Interviewer: The target is a DUF3303 domain-containing protein from an unclassified Streptomyces.

Target sequence: MRTLMTVQIDSAAGSRAVESGAMQQTLEHLVQQIEPEAAFFSPVDGLRTAFFLFDLKDPSDLPRLVEPAFRDFNARVHLTPAMNLDDLRAGMQKLGKA

Starting nanobody, numbered sequentially along the chain: QVQLVESGGGLVQPGGSLRLSCAASGSLAGSLFAGWYRQAPGEQRESVASMSSSGVTKYADSVKGRFTISRDNAKNTVALQMNSLKPEDTAVYYCHALLSDEGVWRRYWGQGTQVTVSS

Modelled complex:
């Protein structure tokens, strides 16, 4: 199922990772675990924030996928179902039939 | 536009070896990761191997010790050395990479190359 993960990195943890030079390696580890189809990075609410669009195949994968964000970034993680444009078109077609 | 092109697939006997190569038209130096997936007929696509930009590798349990992923940034390629091939390795193998495109990172896929392990 296509899923959007939002990772809001704790300010102190993020600043330590930047200062130590570990930010890139920690993000690469997280990305390698998730294998997203797209990724975005922007500050949100004053926090360094990563957005990953990925395929969640089974809810039992969640501890493995999110634990690096908790452990390495003390992050707040949000997950929600997501649609690309094709998914939205298909959904609108179904809605019109209902 | 970024394009990924696989080569090196083919027919091989059990116990044999193949080397897959993936050439990118865009720069792999800016990638967050690159790797290989495979899909057997009637199966879901599965991850085989990946490598981060810093060289950290990951492998599926079914291929550990037999497959080796490598990257050549100067030639802008990623390769998969497949040794001790088994009939269950038969699949279409897809190269993929998470690359920056117009300020966002997106995953690009090659068209796939067939690997068949059969006597």
């Amino acid at each position: 199922m296509r899923t959007l993960m939002t990772v809001q990195i704790d300010s102190a943890a993020g600043s330590r990772a930047v200062e130590s030079g570990a930010m890139q390696q920690t993000l690469e580890h997280l990305v390698q675990q998730i294998e997203p189809e797209a990724a975005f990075f922007s500050p949100v609410d004053g926090l360094r924030t990563a957005f990953f669009l990925f395929d969640l195949k089974d809810p039992s994968d969640l501890p493995r996928l999110v634990e690096p964000a908790f452990r390495d970034f003390n992050a707040r993680v949000h997950l929600t179902p997501a649609m690309n444009l094709d998914d939205l078109r298909a959904g609108m077609q179904k809605l019109g039939k209902a | 536009q970024v394009q990924l092109v696989e080569s090196g697939g083919g027919l091989v006997q059990p116990g044999g070896s193949l080397r897959l190569s993936c050439a990118a038209s865009g720069s792999l130096a800016g990638s967050l990761f690159a790797g290989w997936y495979r899909q057997a007929p009637g199966e879901q696509r599965e991850s085989v191997a990946s490598m981060s930009s810093s060289g950290v590798t990951k492998y599926a349990d079914s291929v550990k010790g037999r497959f080796t992923i490598s990257r050549d940034n100067a030639k802008n390629t990623v390769a998969l050395q497949m040794n001790s091939l088994k009939p269950e390795d038969t699949a279409v193998y897809y190269c993929h990479a998470l690359l920056s495109d117009e300020g966002v990172w997106r995953r690009y896929w090659g068209q796939g190359t067939q690997v068949t392990v059969s006597s």

Designer: Every structure and binding outcome here is computed rather than measured.

Interviewer: What happens when the nanobody takes L32V and W105E together?

Designer: Predicted binding is weaker. In the starting design, our template, L32 in CDR1 rests against the target's V31 and F41. W105 in CDR3 lies on the target's A39 and F41 and makes a backbone hydrogen bond with A39. The mutant has no reliable placement. Both substitutions plausibly strip cover from this hydrophobic patch, but their effects cannot be separated.

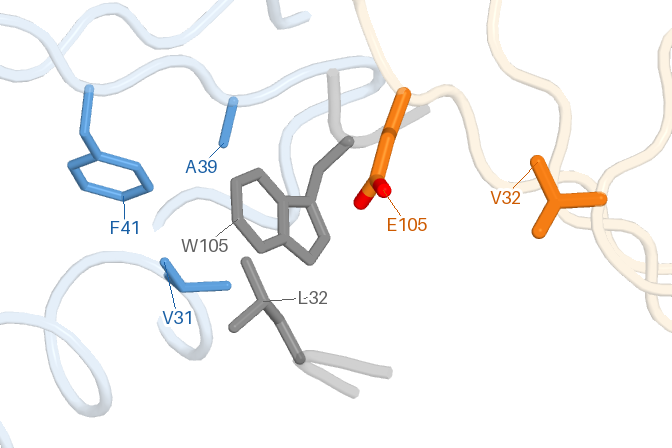
W105E and L32V near V31, A39 and F41, with old side chains gray, new ones orange and target residues blue. Here and below, any dashes link polar atoms that lie close in one sampled model; the text counts only contacts that most of the models share.

Interviewer: What about F33Y, in CDR1?

Designer: Predicted binding is about the same. Phenylalanine sits against the target's V31 and E35. Tyrosine keeps both and also reaches Q32, with no evident benefit, so the template stays.

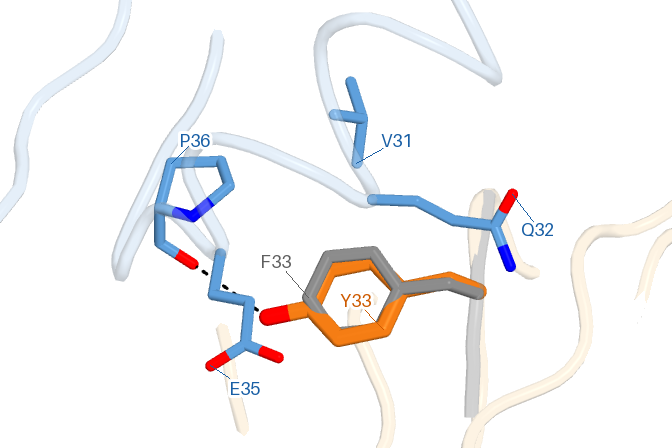
F33Y with the target's V31, Q32, E35 and P36.

Interviewer: And V56T with W105L?

Designer: That pair weakens predicted binding and leaves the pose uncertain. V56 in CDR2 bonds to the target's Q32 through its backbone, which threonine could in principle still do. Leucine at 105 is hydrophobic but may cover A39 and F41 less well than tryptophan's broad ring. Either could be responsible.

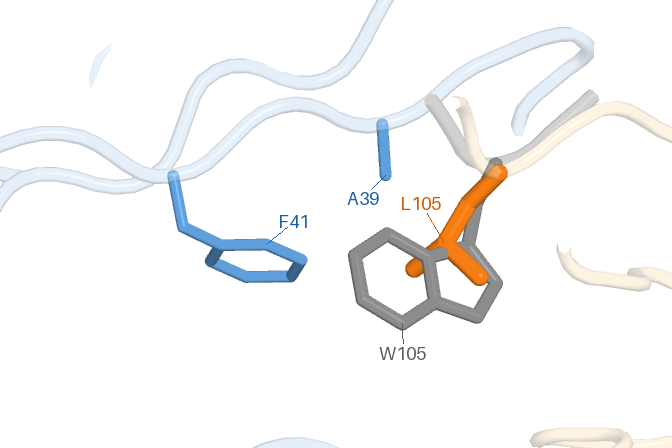
W105L with the target's A39 and F41.

Interviewer: How does S50R fare?

Designer: It is predicted to bind more weakly. The small S50 in CDR2 hydrogen-bonds to the target's Q32. With arginine no dependable pose emerges, perhaps because so long a side chain cannot fit there.

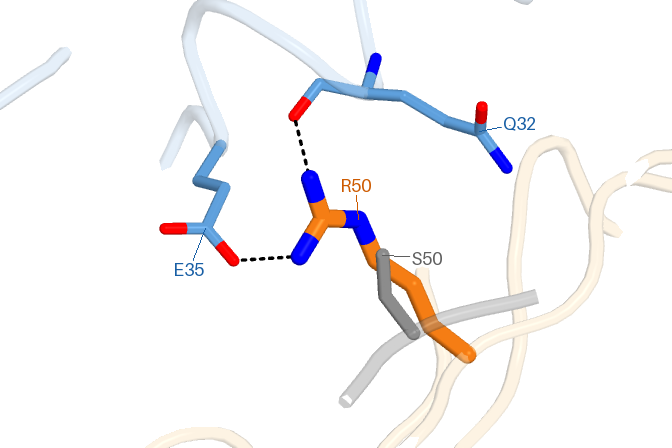
S50R with the target's Q32 and E35.

Interviewer: Suppose F33Y is combined with K58Q.

Designer: Predicted binding hardly moves. Y33 now hydrogen-bonds to the target's E35, while Q58 in CDR2 keeps lysine's contact with Q32 and adds a hydrogen bond to Q33. Meanwhile the binder's S52 loses its packing on E28. Extra hydrogen bonds need not pay, since polar groups give up water to form them. Neither substitution is kept.

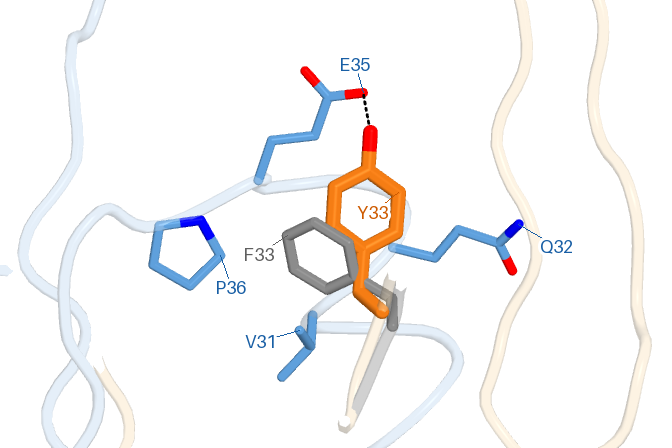
F33Y with the target's V31, Q32, E35 and P36.

Interviewer: What does S52T do?

Designer: It strengthens predicted binding. Serine at this CDR2 position lies against the target's E28, and threonine touches both E28 and Q32. Its extra methyl group probably fills space along the helix while preserving the hydroxyl. This mutant becomes the template.

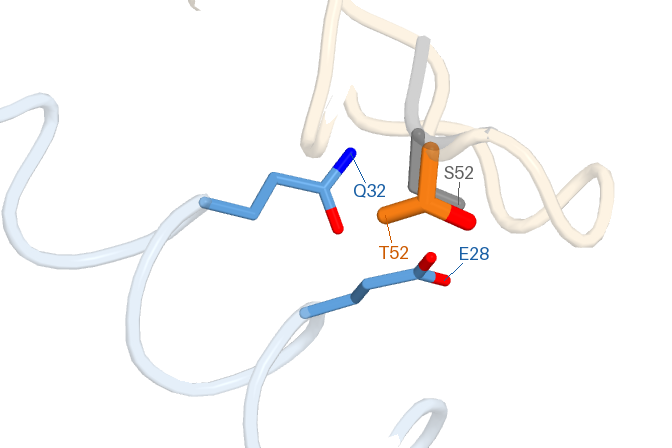
S52T with the target's E28 and Q32.

Interviewer: And L98I, in CDR3?

Designer: Predicted binding is far weaker, with no trustworthy pose. L98 only grazes the target's V31, P36, E37 and A38, so its contacts don't explain a loss this large. Isoleucine branches closer to the backbone and might disturb the shape of CDR3.

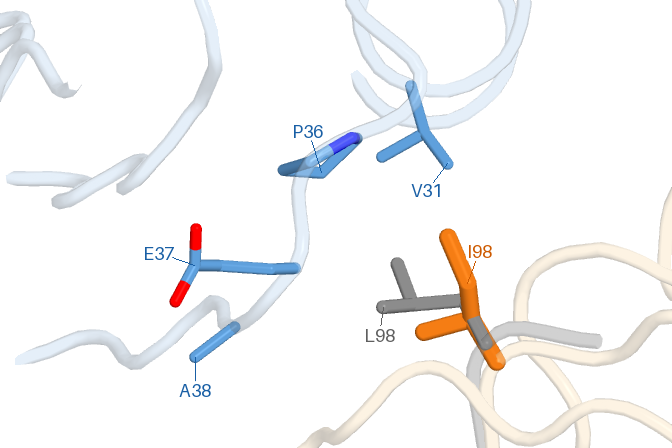
L98I with the target's V31, P36, E37 and A38.

Interviewer: What comes of T57I with K58R, both in CDR2?

Designer: Weaker predicted binding. T57 just brushes the target's Q32, while K58 leans on Q32 near the target's positively charged R64. Arginine keeps that like charge in a bulkier group, and isoleucine removes a hydroxyl. The mutant's position is unresolved, so neither explanation is established.

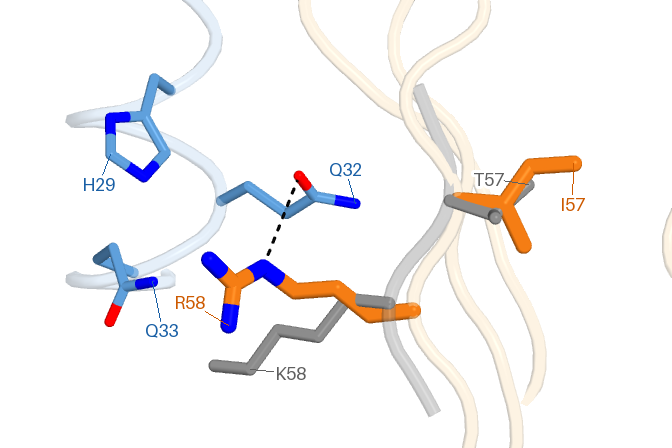
K58R and T57I with the target's H29, Q32 and Q33.

Interviewer: How about F33R?

Designer: Predicted binding drops sharply. The ring's packing on the target's V31 and E35 gives way to an uncertain arrangement. Although E35 offers an opposite charge, a long, charged side chain may be hard to accommodate beside the hydrophobic V31.

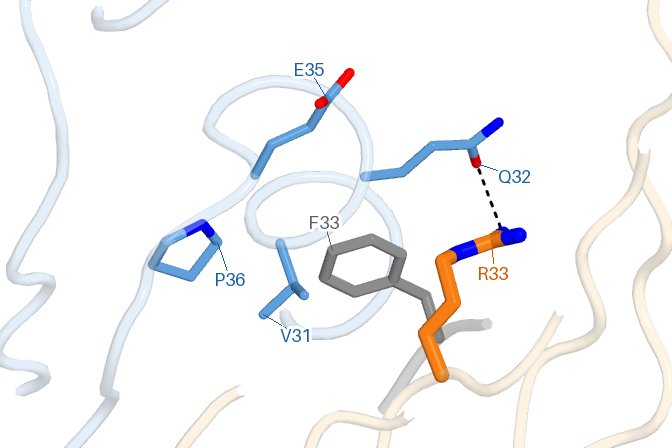
F33R with the target's V31, Q32, E35 and P36.

Interviewer: And S31T together with S53A?

Designer: Predicted binding is essentially unchanged. Position 31 in CDR1 makes no lasting contact either way. S53 in CDR2 hydrogen-bonds to the target's Q24 and E28, which alanine only skims. The binder's V56 also loses its bond to Q32, and K58 is no longer close to R64. The S53 bonds seem dispensable, unless eased repulsion offsets their loss. The template stays.

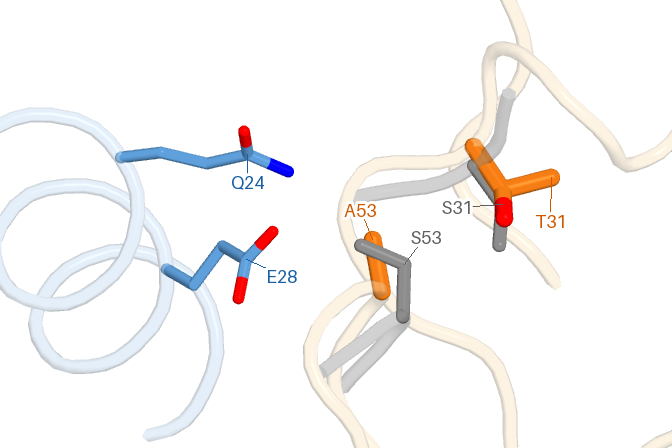
S53A and S31T with the target's Q24 and E28.

Interviewer: What does F33S give?

Designer: Much the same predicted binding, so it is not kept. Serine scarcely reaches the target's V31 and leaves E35. The binder's framework residue Y37 stops packing on E35, and its R107 trades a hydrogen bond to the E35 backbone for one to the P36 backbone. Position 33 apparently doesn't need a ring.

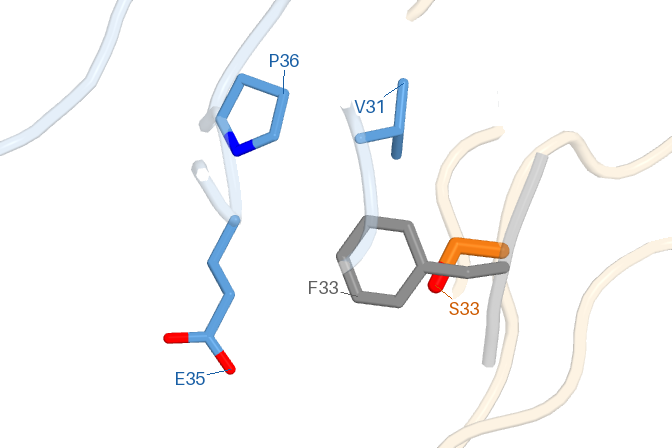
F33S with the target's V31, E35 and P36.

Interviewer: What about L32V with R107N?

Designer: The prediction is weaker binding, without a settled pose. R107 in CDR3 lies along the target's E35 and E37, hydrogen-bonds to the E35 backbone and pairs backbone to backbone with E37. Asparagine lacks its reach and charge, while valine at 32 may fall short of the target's V31. Both could contribute.

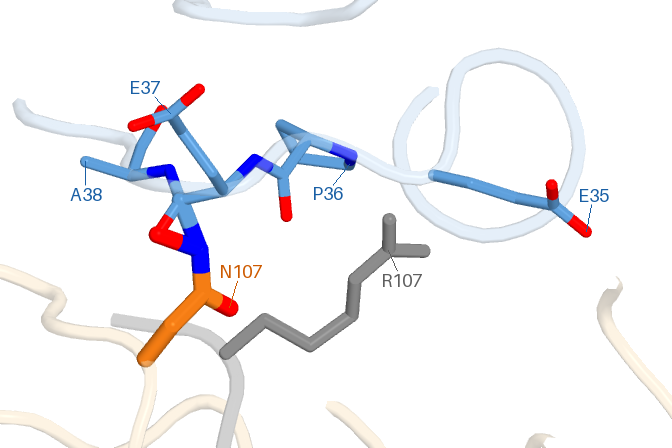
R107N with the target's E35, P36, E37 and A38.

Interviewer: And K58H with R107M?

Designer: Predicted binding weakens here too, and the placement is unclear. Histidine might ease repulsion from the target's R64 but could fit Q32 less well than lysine. Methionine keeps much of arginine's length, yet offers neither a side-chain hydrogen-bond donor nor a positive charge to the target's E35 to E37 stretch.

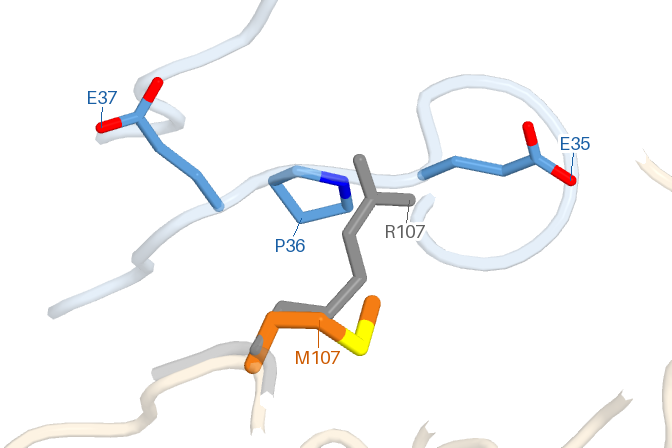
R107M with the target's E35, P36 and E37.

Interviewer: What if K58H is paired with R107H?

Designer: Predicted binding is much weaker, again with no convincing pose. Histidine at 107 is shorter than arginine and mostly neutral, so it probably cannot reproduce the contacts with the target's E35 and E37. Since the previous mutant shares K58H, histidine seems to suit 107 even less than methionine.

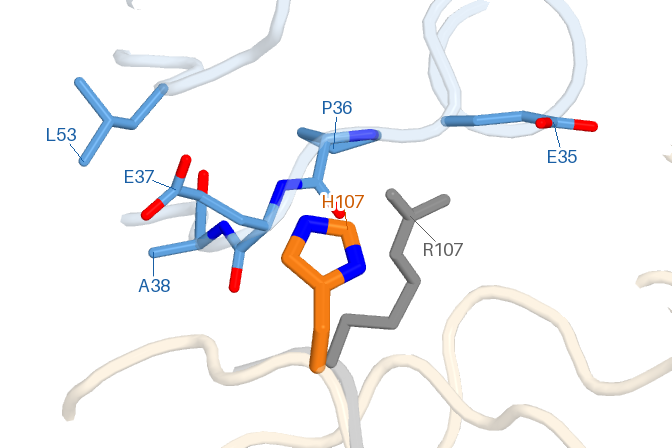
R107H, laid onto the template's pose, with the target's E35, P36, E37, A38 and L53.

Interviewer: How do L32M and R106I fare together?

Designer: Predicted binding is stronger. In the current template L32 packs only on the target's V31, whereas the longer, flexible methionine reaches E28, V31 and F41. Position 106 in CDR3 makes only glancing contact with E37 and A38, before and after. The wider packing is a plausible cause, though neither substitution appears alone. Both enter the template.

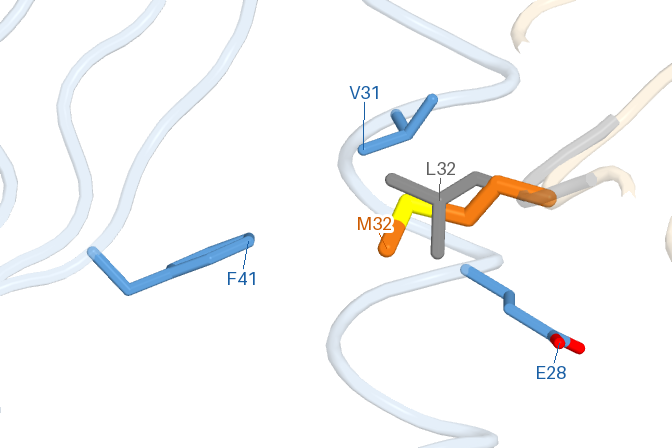
L32M with the target's E28, V31 and F41.

Interviewer: And M51F with R107E?

Designer: Predicted binding falls a long way, and no clear pose remains. In this template R107 hydrogen-bonds to the backbone of the target's E35 and P36 and lies against E35 through E37. Glutamate cannot donate those bonds and brings negative charge toward the target's glutamates. M51 hardly meets the target's Q32, but a rigid ring there could also distort CDR2.

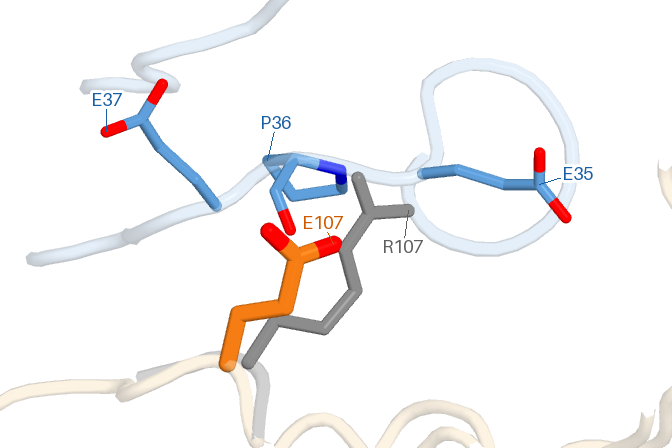
R107E, laid onto the template's pose, with the target's E35, P36 and E37.

Interviewer: What happens with F33V and S53R?

Designer: Together they give stronger predicted binding and are carried forward. Valine keeps the packing on the target's V31 but gives up E35, and the binder's Y37 stops packing on E35 too. R53 loses serine's hydrogen bond to the target's E28 and sits only loosely by Q24 and E28. The contacts don't explain the gain, though a compact fit at 33 or attraction between R53 and E28 might contribute.

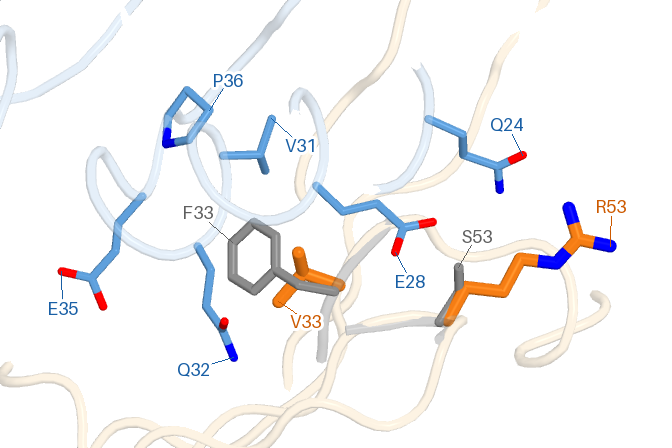
F33V and S53R with the target's Q24, E28, V31, Q32, E35 and P36.

Interviewer: Which design is best overall?

Designer: That last mutant, carrying L32M, F33V, S52T, S53R and R106I. Its predicted binding is far stronger than the starting nanobody's, with moderate confidence in the modelled interface.

Final sequence: QVQLVESGGGLVQPGGSLRLSCAASGSLAGSMVAGWYRQAPGEQRESVASMTRSGVTKYADSVKGRFTISRDNAKNTVALQMNSLKPEDTAVYYCHALLSDEGVWIRYWGQGTQVTVSS

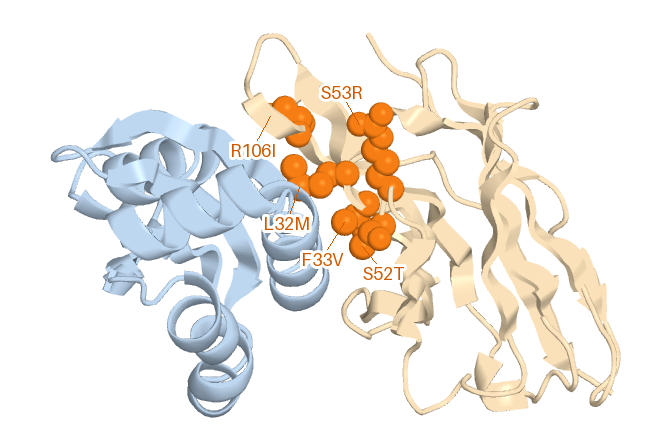
The final complex, with the target pale blue, the binder pale orange and side chains that differ from the start as orange spheres.

Interviewer: So what does this target want from a binder?

Designer: The predictions favor hydrophobic cover for the target's V31 and its A39 to F41 strand, supplied by the binder's M32, V33, V104 and W105. Along the helix bearing E28 and Q32, they favor small polar side chains: S50 and S54 for hydrogen bonds, and threonine at 52 for packing. At the target's E35 to E37 stretch they favor the long, positive R107, with the framework's Y37 and S47 also bonding to E35. The backbones of W105 and R107 pair with the target's strand.

They disfavor arginine at 33 or 50 and isoleucine at 98. Every mutant that shortens 32 to valine or replaces W105 or R107 also has weaker predicted binding, though each carries a second substitution. Positions 33 and 53 allow more variety, and added hydrogen bonds are no guarantee of a predicted gain.